# An antibody Fv against a Micromonospora sigma factor

The surface this binder covers is mostly helical and rich in arginine, with some hydrophobic side chains and a loop near the end of the chain. It belongs to a sigma factor, possibly just one domain of it, from an unclassified Micromonospora. Every structure and binding effect here comes from computer prediction, not measurement.

Target: MTYEEFADMRLAPLLRYAVMLTGDPHQAQDLVQEAMVRVQLNWRRVARADSPERYVRRMLTNLAQWVAQHPGQVNPVR

Starting design: VH: EVKLEESGGGLVQPGGSMKLSCAASGFPFNISPMDWVRQSPEKGLEWVAEIYIINDGVAIHYAESVKGRFTVSRDDSKSSVYLQMNSLRAEDTGIYYCSGISFLYWGQGTLVTVSA VL: QVVLTQSPGIMSASPGEKVTITCSASSSVSSIYWFQQKPGTSPKLWIYSTSNLVSGVPARFRGSGSGTSYSLTISRMEAEDAATYYCQQQDRSTITFGGGTKLEIK

Predicted starting complex, target first:
Amino acid sequence: MTYEEFADMRLAPLLRYAVMLTGDPHQAQDLVQEAMVRVQLNWRRVARADSPERYVRRMLTNLAQWVAQHPGQVNPVR
Amino acid sequence: EVKLEESGGGLVQPGGSMKLSCAASGFPFNISPMDWVRQSPEKGLEWVAEIYIINDGVAIHYAESVKGRFTVSRDDSKSSVYLQMNSLRAEDTGIYYCSGISFLYWGQGTLVTVSA
Amino acid sequence: QVVLTQSPGIMSASPGEKVTITCSASSSVSSIYWFQQKPGTSPKLWIYSTSNLVSGVPARFRGSGSGTSYSLTISRMEAEDAATYYCQQQDRSTITFGGGTKLEIK
């Protein structure tokens, strides 16, 4: 499975998950965009996971927690 | 802002050992894959090692030229990556870079010189 | 191991010229990454996954290719584009770089 195939299939479910994590649709869009850039840059590693989707959901959870602990900081990739 | 800072380079004799450190800040280190890359005039850029978290475990891979001699490790509490280099050879001479998030971020590099 | 061969090794271009740098892989890969390096500085990721420009990279840069044949193109050379460019593959268990292309301004 390629990154493009994964993104096409999973982007909408991942956005819904990020809205649940953050409670804010704008923050959720930013987090998913950040995560998908990281996934694309690291696709060989993500594709090795038992479940790439579960890996990305964990990444979203960790990013949401990092942002909450560092208020006023911008997303470091963007 | 993202910062990566390598340290620990210097002059060492063949057969010697050296430990490099990379201190990271400005990004969520514990979810970031980290790599070591070295550079010399003779070989250009050469990937050395990767360390990342997958399936709640740590995954580590090495270039064939350093396997068995080099050990990469990480300390998430200090946001740091290390490269222990043993049995050093002249061909290990170069600038050693620490890189984050699949080569998106790079440190300034630290020079390692292996010379009799 | 996938060997990446860059061509040319060194080239010069005048301002406004179109520049093409090639990267040939010894076996098929799914994508190529490009790095820019200026003397005395660290490499910078420039293009990822063949054709995606890193944020801040000028739009005059383009990456393209598939299989064993990839290229980096600058539509109009600028003086600030003078640097060494490296290609990289990440498809195999080991990561490899090309030998570099030094691009100079005339």

H: and L: mark the binder's heavy and light chains; residues without a prefix are the target's. Numbering runs sequentially along each chain rather than following an antibody scheme. Each round alters the template, the best design so far, and is compared with it.

## CDR-H2 and the light-chain loops

Q: Round 1 makes H:I54P and H:G57E. H:Ile54 rests against Arg48, Ala49 and Tyr55, while H:Gly57 has no lasting contact. Should these changes be avoided?

A: No, they improve predicted binding, and both enter the template. H:Pro54 keeps only Tyr55, and H:Glu57 finds no steady partner. H:Asn55 trades its hydrogen bond to the Asp50 backbone for one from its own backbone to Arg58, and H:His61 bonds to Arg48. Proline may reshape the loop, or glutamate may suit the positive surface.

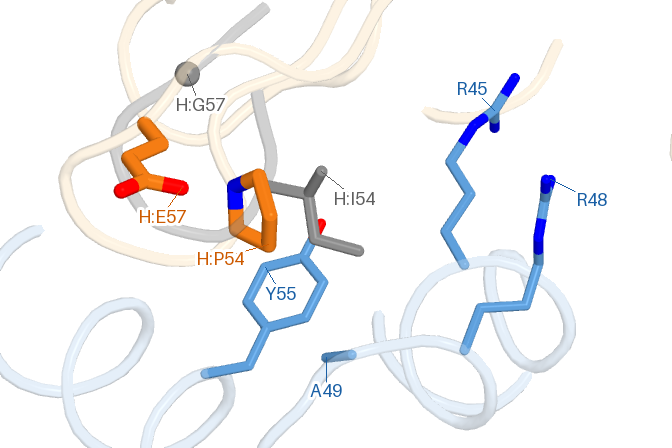
H:I54P and H:G57E near Arg48, Ala49 and Tyr55, with old side chains gray, new ones orange and target residues blue. These views use one predicted model apiece and draw its polar contacts as dashes; the text counts only contacts that most of the models share.

Q: Round 2 makes L:Y33D and L:D91Y. L:Tyr33 grazes Gln40 and Leu41, and L:Asp91 grazes Arg44. True or false: variant and template bind about equally?

A: False; the variant is predicted to bind far worse. The binder shifts, L:Asp33 forms a salt bridge with Arg16, and L:Tyr91 has no steady contact. H:Glu50 and H:His61 lose Arg48, and H:Asn55 loses Arg58. The new bridge apparently cannot pay for these losses.

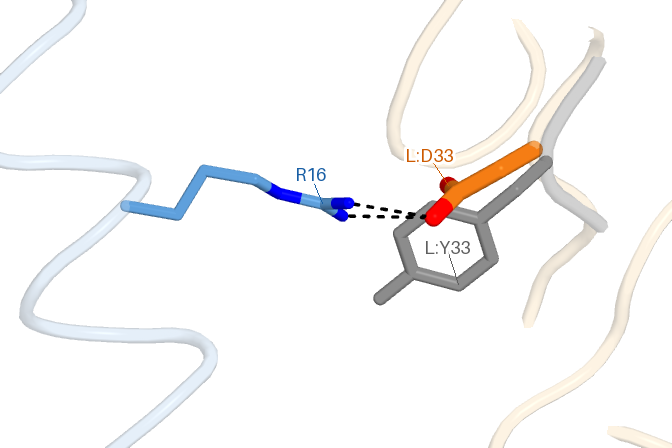
L:Y33D beside Arg16, with the old binder laid onto the new pose.

Q: Round 3 makes L:S93I and L:I95W. L:Ser93 brushes Arg44 and Arg48, and L:Ile95 lies against Arg44. Is binding better or worse?

A: Far worse, by prediction, and the binder cannot be placed reliably. Both replacements are larger and may crowd Arg44.

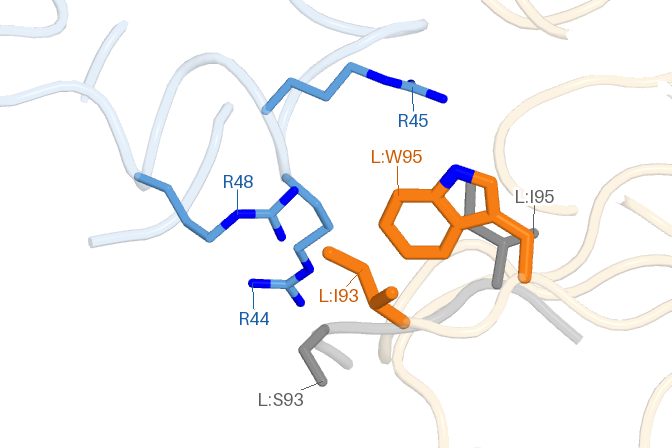
L:I95W and L:S93I near Arg44, Arg45 and Arg48.

Q: Round 4 makes L:D91S and L:R92S, where both old residues only skim Arg44. What's the verdict?

A: Favorable: predicted binding is stronger, and both serines join the template. L:Ser91 still skims Arg44, but the L:Ser92 backbone now hydrogen-bonds to it. L:Gln90 also packs against Arg44, and L:Tyr33 bonds to the Leu41 backbone. Small side chains, and the removal of a positive charge facing arginine, plausibly let the loop settle closer.

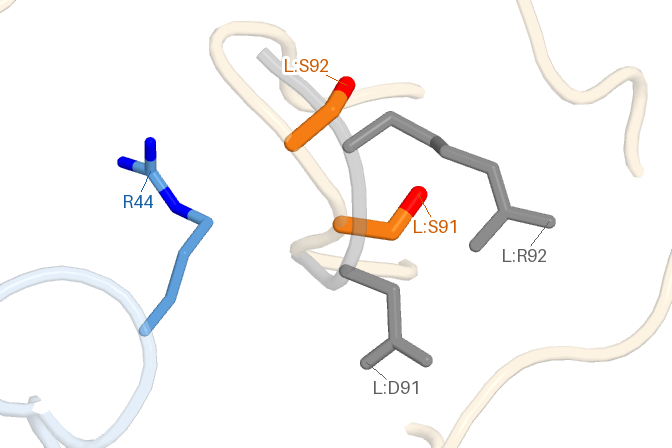
L:R92S and L:D91S beside Arg44.

## CDR-H2 and CDR-H1 along the helices

Q: Round 5 makes H:Y52F and H:N55D. H:Tyr52 lies against Arg45 and Tyr55, and the H:Asn55 backbone bonds to Arg58. Is this a pair to avoid?

A: Yes, predicted binding drops sharply. H:Phe52 keeps Arg45 but loses Tyr55, and H:Pro28 leaves Arg38. H:Asp55 keeps Arg58, forms a salt bridge with Arg54 and bonds to the Asp50 backbone, but sits near Asp50's negative charge. Either that repulsion or the missing tyrosine hydroxyl could be costly.

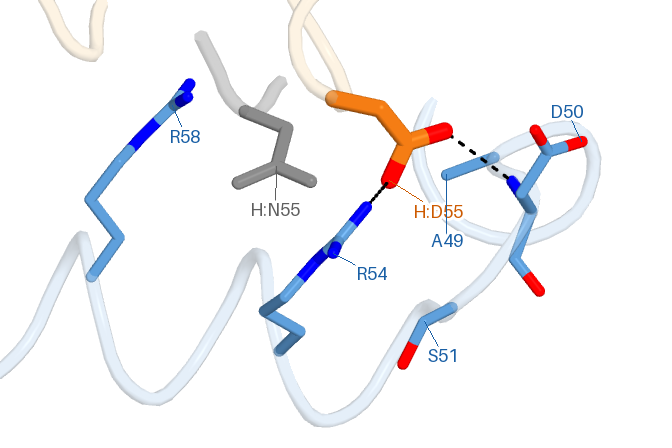
H:N55D among Asp50, Arg54 and Arg58.

Q: Round 6 makes H:E50Q and L:I95W. H:Glu50 forms salt bridges with Arg44, Arg45 and Arg48, and L:Ile95 leans on Arg44. The claim is that binding stays about equal. True or false?

A: False; predicted binding is far weaker, with no dependable pose. Glutamine lacks the charge that offsets the arginine cluster. However, L:I95W also featured in round 3's collapse, so the cause remains ambiguous.

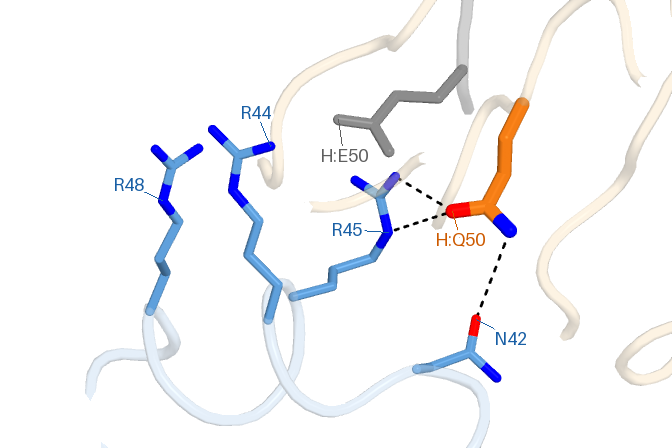
H:E50Q facing Arg44, Arg45 and Arg48.

Q: Round 7 makes H:G26I and H:E50W. H:Gly26 just reaches Trp66, and H:Glu50 pairs with the arginine cluster. Do they leave binding better or worse?

A: Much worse in the prediction, again without a trustworthy pose. Both variants lacking H:Glu50 fare badly, suggesting that its charge matters, although replacing glycine could also strain CDR-H1.

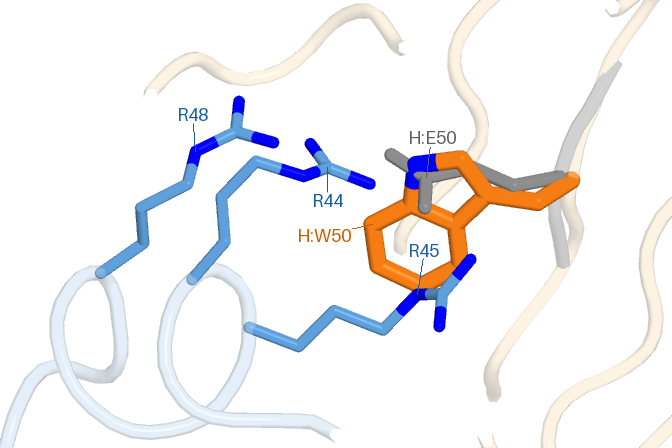
H:E50W near Arg44, Arg45 and Arg48, with the variant laid onto the earlier design's pose.

Q: Round 8 makes H:Y52F and H:I53F. H:Tyr52 contacts Arg45 and Tyr55, while H:Ile53 packs against Arg58 and bonds to it through its backbone. What's the verdict?

A: Unfavorable: predicted binding is far weaker. H:Phe52 keeps both partners, and H:Phe53 rests on Tyr55 and Arg58. H:Gly26 gains a backbone bond to Asn75, but positions H:53 and H:55 lose theirs to Arg58, H:Pro54 loses Tyr55, and H:Pro28 loses Arg38. The added ring may displace the loop, though H:Y52F has now accompanied large drops twice.

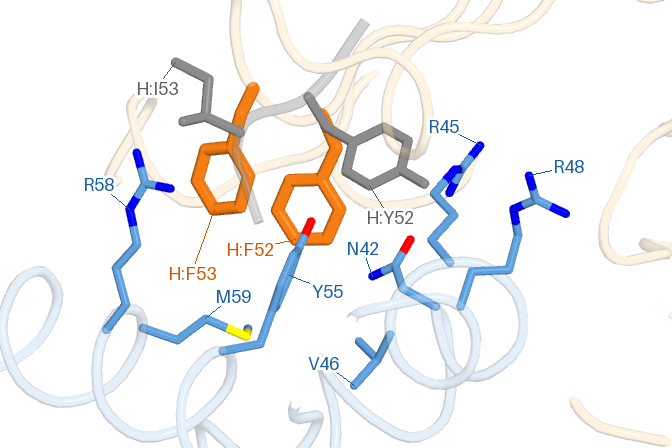
H:Y52F and H:I53F among Arg45, Tyr55 and Arg58.

Q: Round 9 makes H:Y52H and L:S49R. H:Tyr52 sits against Arg45 and Tyr55, and L:Ser49 against Gln40. Should these be avoided?

A: Yes, predicted binding falls. H:His52 keeps the same partners, while L:Arg49 keeps Gln40, reaches Tyr3 and forms a salt bridge with Glu4. H:Asp56 pairs with Arg58, but H:Asn55 gives up Arg58 for Tyr55, and H:Pro28 leaves Arg38. The contacts do not clearly explain the decline.

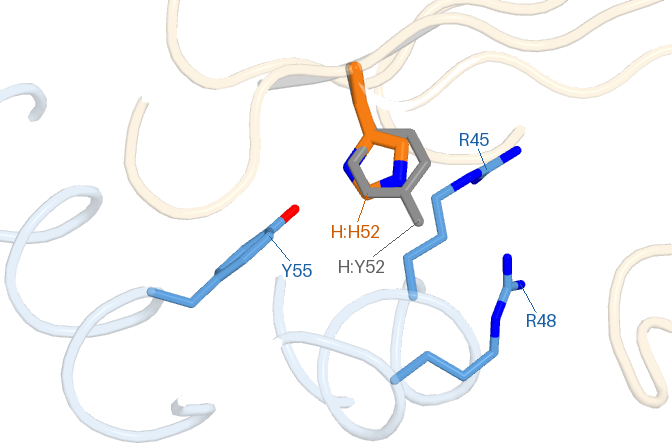
H:Y52H beside Arg45, Arg48 and Tyr55.

Q: Round 10 makes H:N30T and H:P33L. H:Asn30 touches and hydrogen-bonds to Asn62, and H:Pro33 nestles against Asn42 and Arg45. True or false: this variant matches the template?

A: False; it is expected to bind far worse, and no reliable pose emerges. Threonine may fall short of Asn62, and leucine may be too bulky beside Arg45.

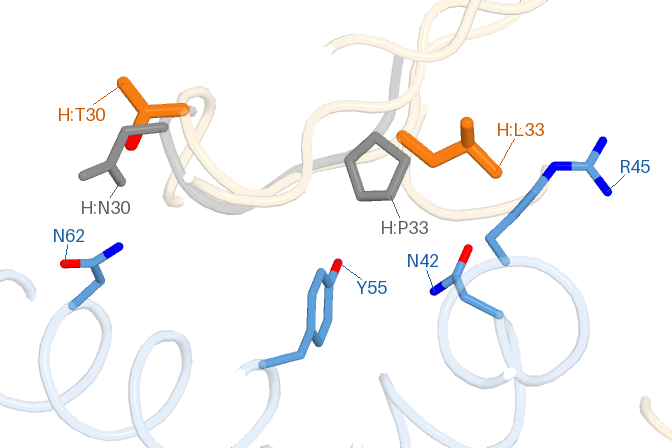
H:P33L and H:N30T near Asn42, Arg45 and Asn62.

## CDR-H3 and the surrounding loops

Q: Round 11 makes H:F27M and H:I101T. H:Phe27 brushes Trp66, and H:Ile101 presses on Arg38. Is the result better or worse?

A: Better, by prediction, so both pass into the template. H:Met27 still brushes Trp66, and H:Thr101 only grazes Arg38 and Leu41. H:Ser102 exchanges its bond to the Leu41 backbone for bonds to Asn42 and Arg45, and L:Ser49 bonds to the Gln40 backbone. H:Pro28 releases Arg38, and H:Pro33 releases Asn42. The smaller threonine may let CDR-H3 reseat, but neither change is tested alone.

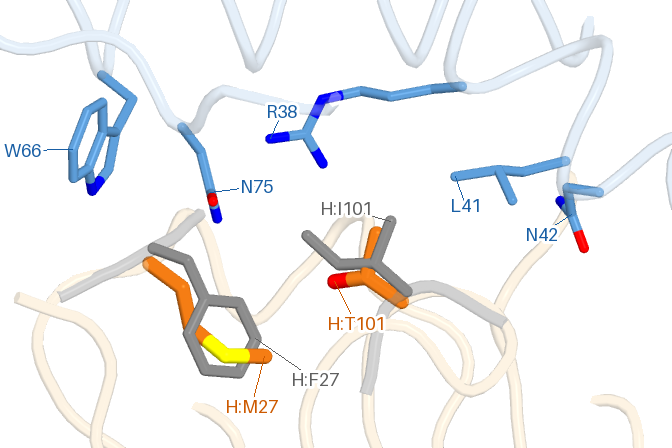
H:I101T and H:F27M near Arg38, Leu41 and Trp66.

Q: Round 12 makes H:S102I and L:S55D. H:Ser102 touches Leu41 and bonds to Asn42 and Arg45, while L:Ser55 rests on Arg78. What's the verdict?

A: Unfavorable: predicted binding is much weaker, and the pose is uncertain. Isoleucine adds bulk and cannot make serine's side-chain hydrogen bonds, a likely cost, although the aspartate may contribute.

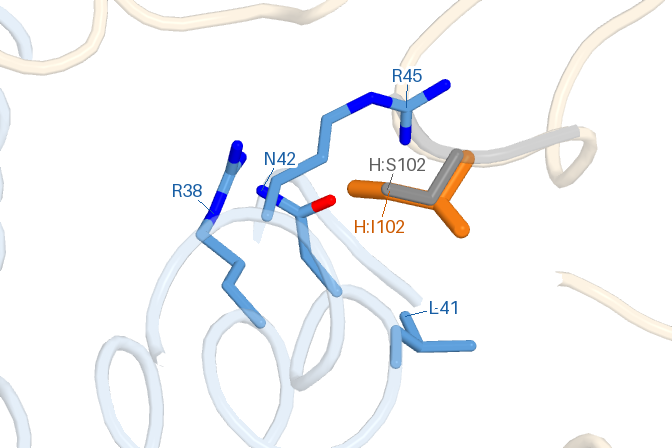
H:S102I beside Leu41, Asn42 and Arg45.

Q: Round 13 makes H:L104F and L:Y48S. H:Leu104 contacts Val77, and the framework residue L:Tyr48 covers Gln40 and Leu41. Should this pair be avoided?

A: Yes, predicted binding falls steeply. H:Phe104 keeps Val77, but L:Ser48 hardly reaches Leu41. The L:Ser92 backbone gains a bond to Arg44, while L:Ser49 loses its bond to Gln40, H:Tyr52 leaves Tyr55, and H:Asn55 leaves Arg54. Removing the ring probably leaves Leu41 poorly covered.

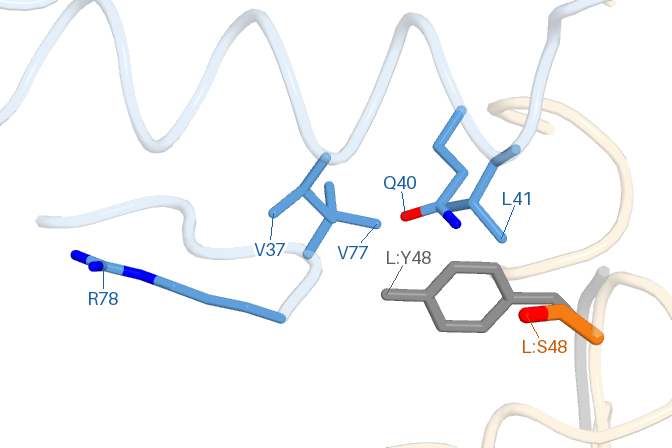
L:Y48S near Gln40, Leu41 and Val77.

Q: Round 14 makes H:P54I and H:N55D. H:Pro54 touches Tyr55, while H:Asn55 lies against Arg54 and bonds to Arg58 through its backbone. True or false: binding is about equal?

A: True, the predictions are about equal, and the template stays. H:Ile54 again reaches Arg48, Ala49 and Tyr55. H:Asp55 pairs with Arg54, touches Ala49 and bonds to the backbone of the like-charged Asp50. Backbone bonds to Arg58 are lost, so gains and losses may cancel. Aspartate is tolerable in this setting, which casts more suspicion on H:Y52F in round 5.

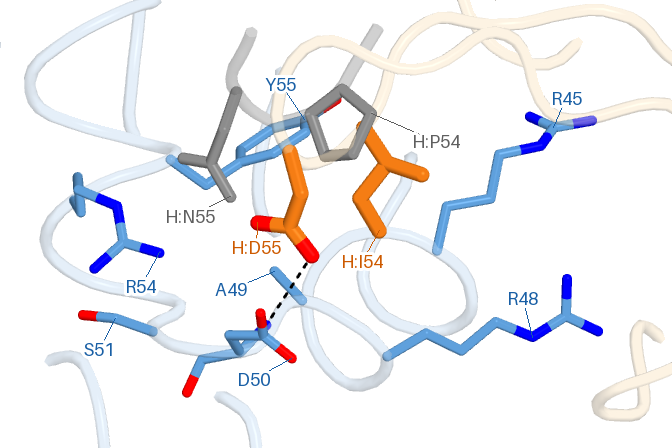
H:N55D and H:P54I near Asp50, Arg54 and Tyr55.

Q: Round 15 makes H:S102Q and L:Y48Q. H:Ser102 bonds to Asn42 and Arg45, both old residues touch Leu41, and L:Tyr48 also covers Gln40. Better or worse?

A: Far worse, as modelled. H:Gln102 keeps only its bond to Arg45, and L:Gln48 scarcely meets Leu41. H:Leu104 loses Val77, H:Tyr105 loses Pro76, and H:Asn30 loses Arg58. As in round 13, uncovering Leu41 is a plausible cause, and glutamine may also be too long for position H:102.

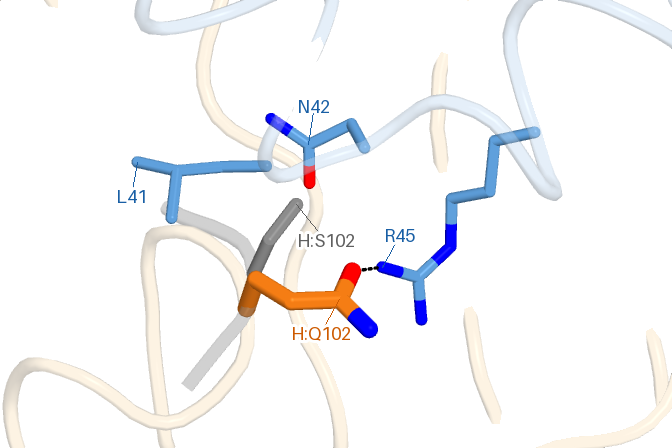
H:S102Q beside Leu41, Asn42 and Arg45.

Q: Round 16 makes H:F103W and H:Y105L. H:Phe103 has no stable contact, and H:Tyr105 bonds to the Pro76 backbone. What's the verdict?

A: Indifferent: predicted binding shows no real change, and the template is kept. H:Trp103 grazes Arg45, H:Leu105 has no steady partner, H:Ser102 loses its hydrogen bonds, and H:Tyr52 leaves Tyr55. New packing may compensate, with H:Val2 meeting Pro76 and both H:Leu104 and L:Tyr33 meeting Leu41.

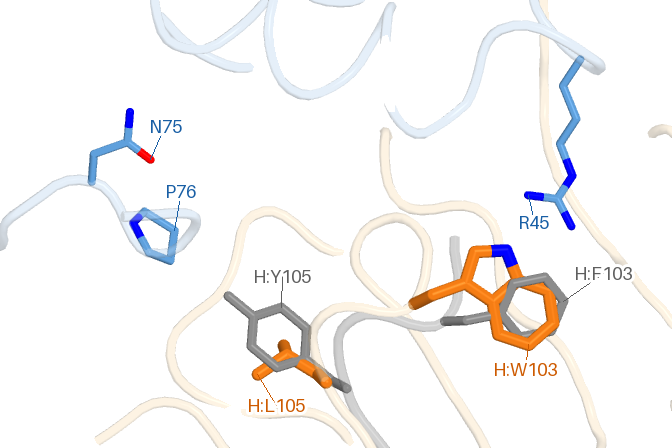
H:Y105L and H:F103W near Arg45, Asn75 and Pro76.

Q: Round 17 makes H:S102D and L:S92D. H:Ser102 contacts Leu41, Asn42 and Arg45, and the L:Ser92 backbone now bonds to Arg48. Should these be avoided?

A: Yes, predicted binding weakens. H:Asp102 rests against Leu41 and Asn42 and forms a salt bridge with Arg45, while the L:Asp92 backbone bonds to Arg44 and Arg48. However, H:Tyr52 loses Tyr55 and H:Tyr105 loses Pro76. Burying extra charge may cost more than it returns, since H:Asp35 and H:Glu50 already pair with Arg45.

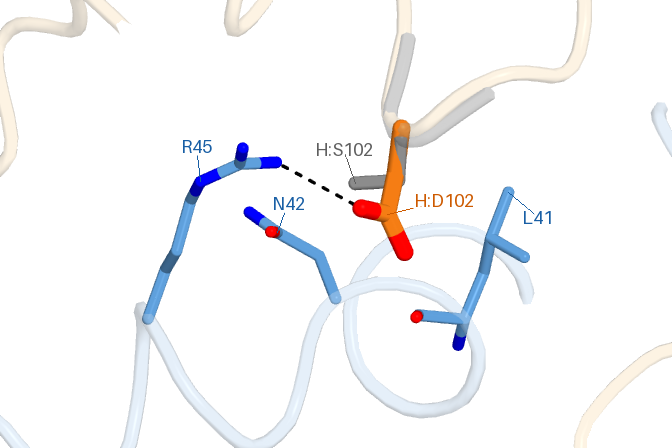
H:S102D beside Leu41, Asn42 and Arg45.

## What this target wants from a binder

The best design is the template from round 11, carrying H:F27M, H:I54P, H:G57E, H:I101T, L:D91S and L:R92S. It is predicted to bind far better than the starting design, with moderate confidence in the modelled interface.

Best design: VH: EVKLEESGGGLVQPGGSMKLSCAASGMPFNISPMDWVRQSPEKGLEWVAEIYIPNDEVAIHYAESVKGRFTVSRDDSKSSVYLQMNSLRAEDTGIYYCSGTSFLYWGQGTLVTVSA VL: QVVLTQSPGIMSASPGEKVTITCSASSSVSSIYWFQQKPGTSPKLWIYSTSNLVSGVPARFRGSGSGTSYSLTISRMEAEDAATYYCQQQSSSTITFGGGTKLEIK

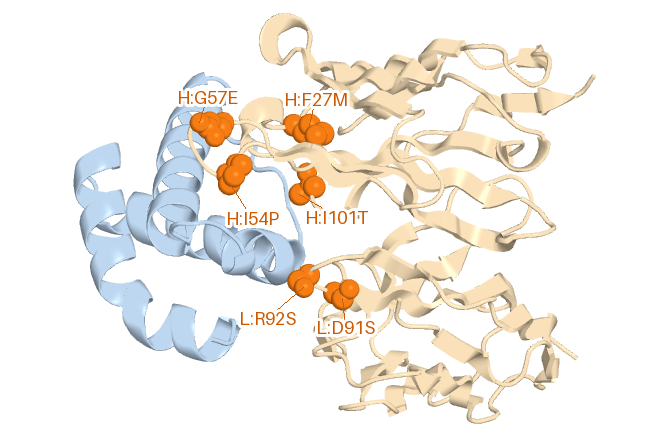
The whole final complex, with the target pale blue, the binder pale orange and side chains that differ from the start as orange spheres.

Because the changes come in pairs, lessons about single positions are inferences. The predictions favor an acidic center, with H:Glu50 facing Arg44, Arg45 and Arg48, supported by H:Asp35. Around it they favor compact residues: H:Pro33, H:Thr101, H:Ser102, and serines at L:91 and L:92 whose backbones can reach the arginines. They also favor tyrosine at H:52 against Arg45 and Tyr55, and at L:48 over Gln40 and Leu41.

H:Asn30 and H:Ile53 hold Asn62 and Arg58, while H:Pro28, H:Ile31 and H:Leu104 supply nonpolar packing against Met59, Leu63, Trp66 and Val77. Positions H:54, H:55, H:103 and H:105 appear more tolerant.

The predictions argue against neutralizing H:Glu50, replacing either of those tyrosines, or adding bulk at H:33, H:53, H:102 or L:95. An extra salt bridge is no guarantee of improvement, especially when established contacts are lost along the way.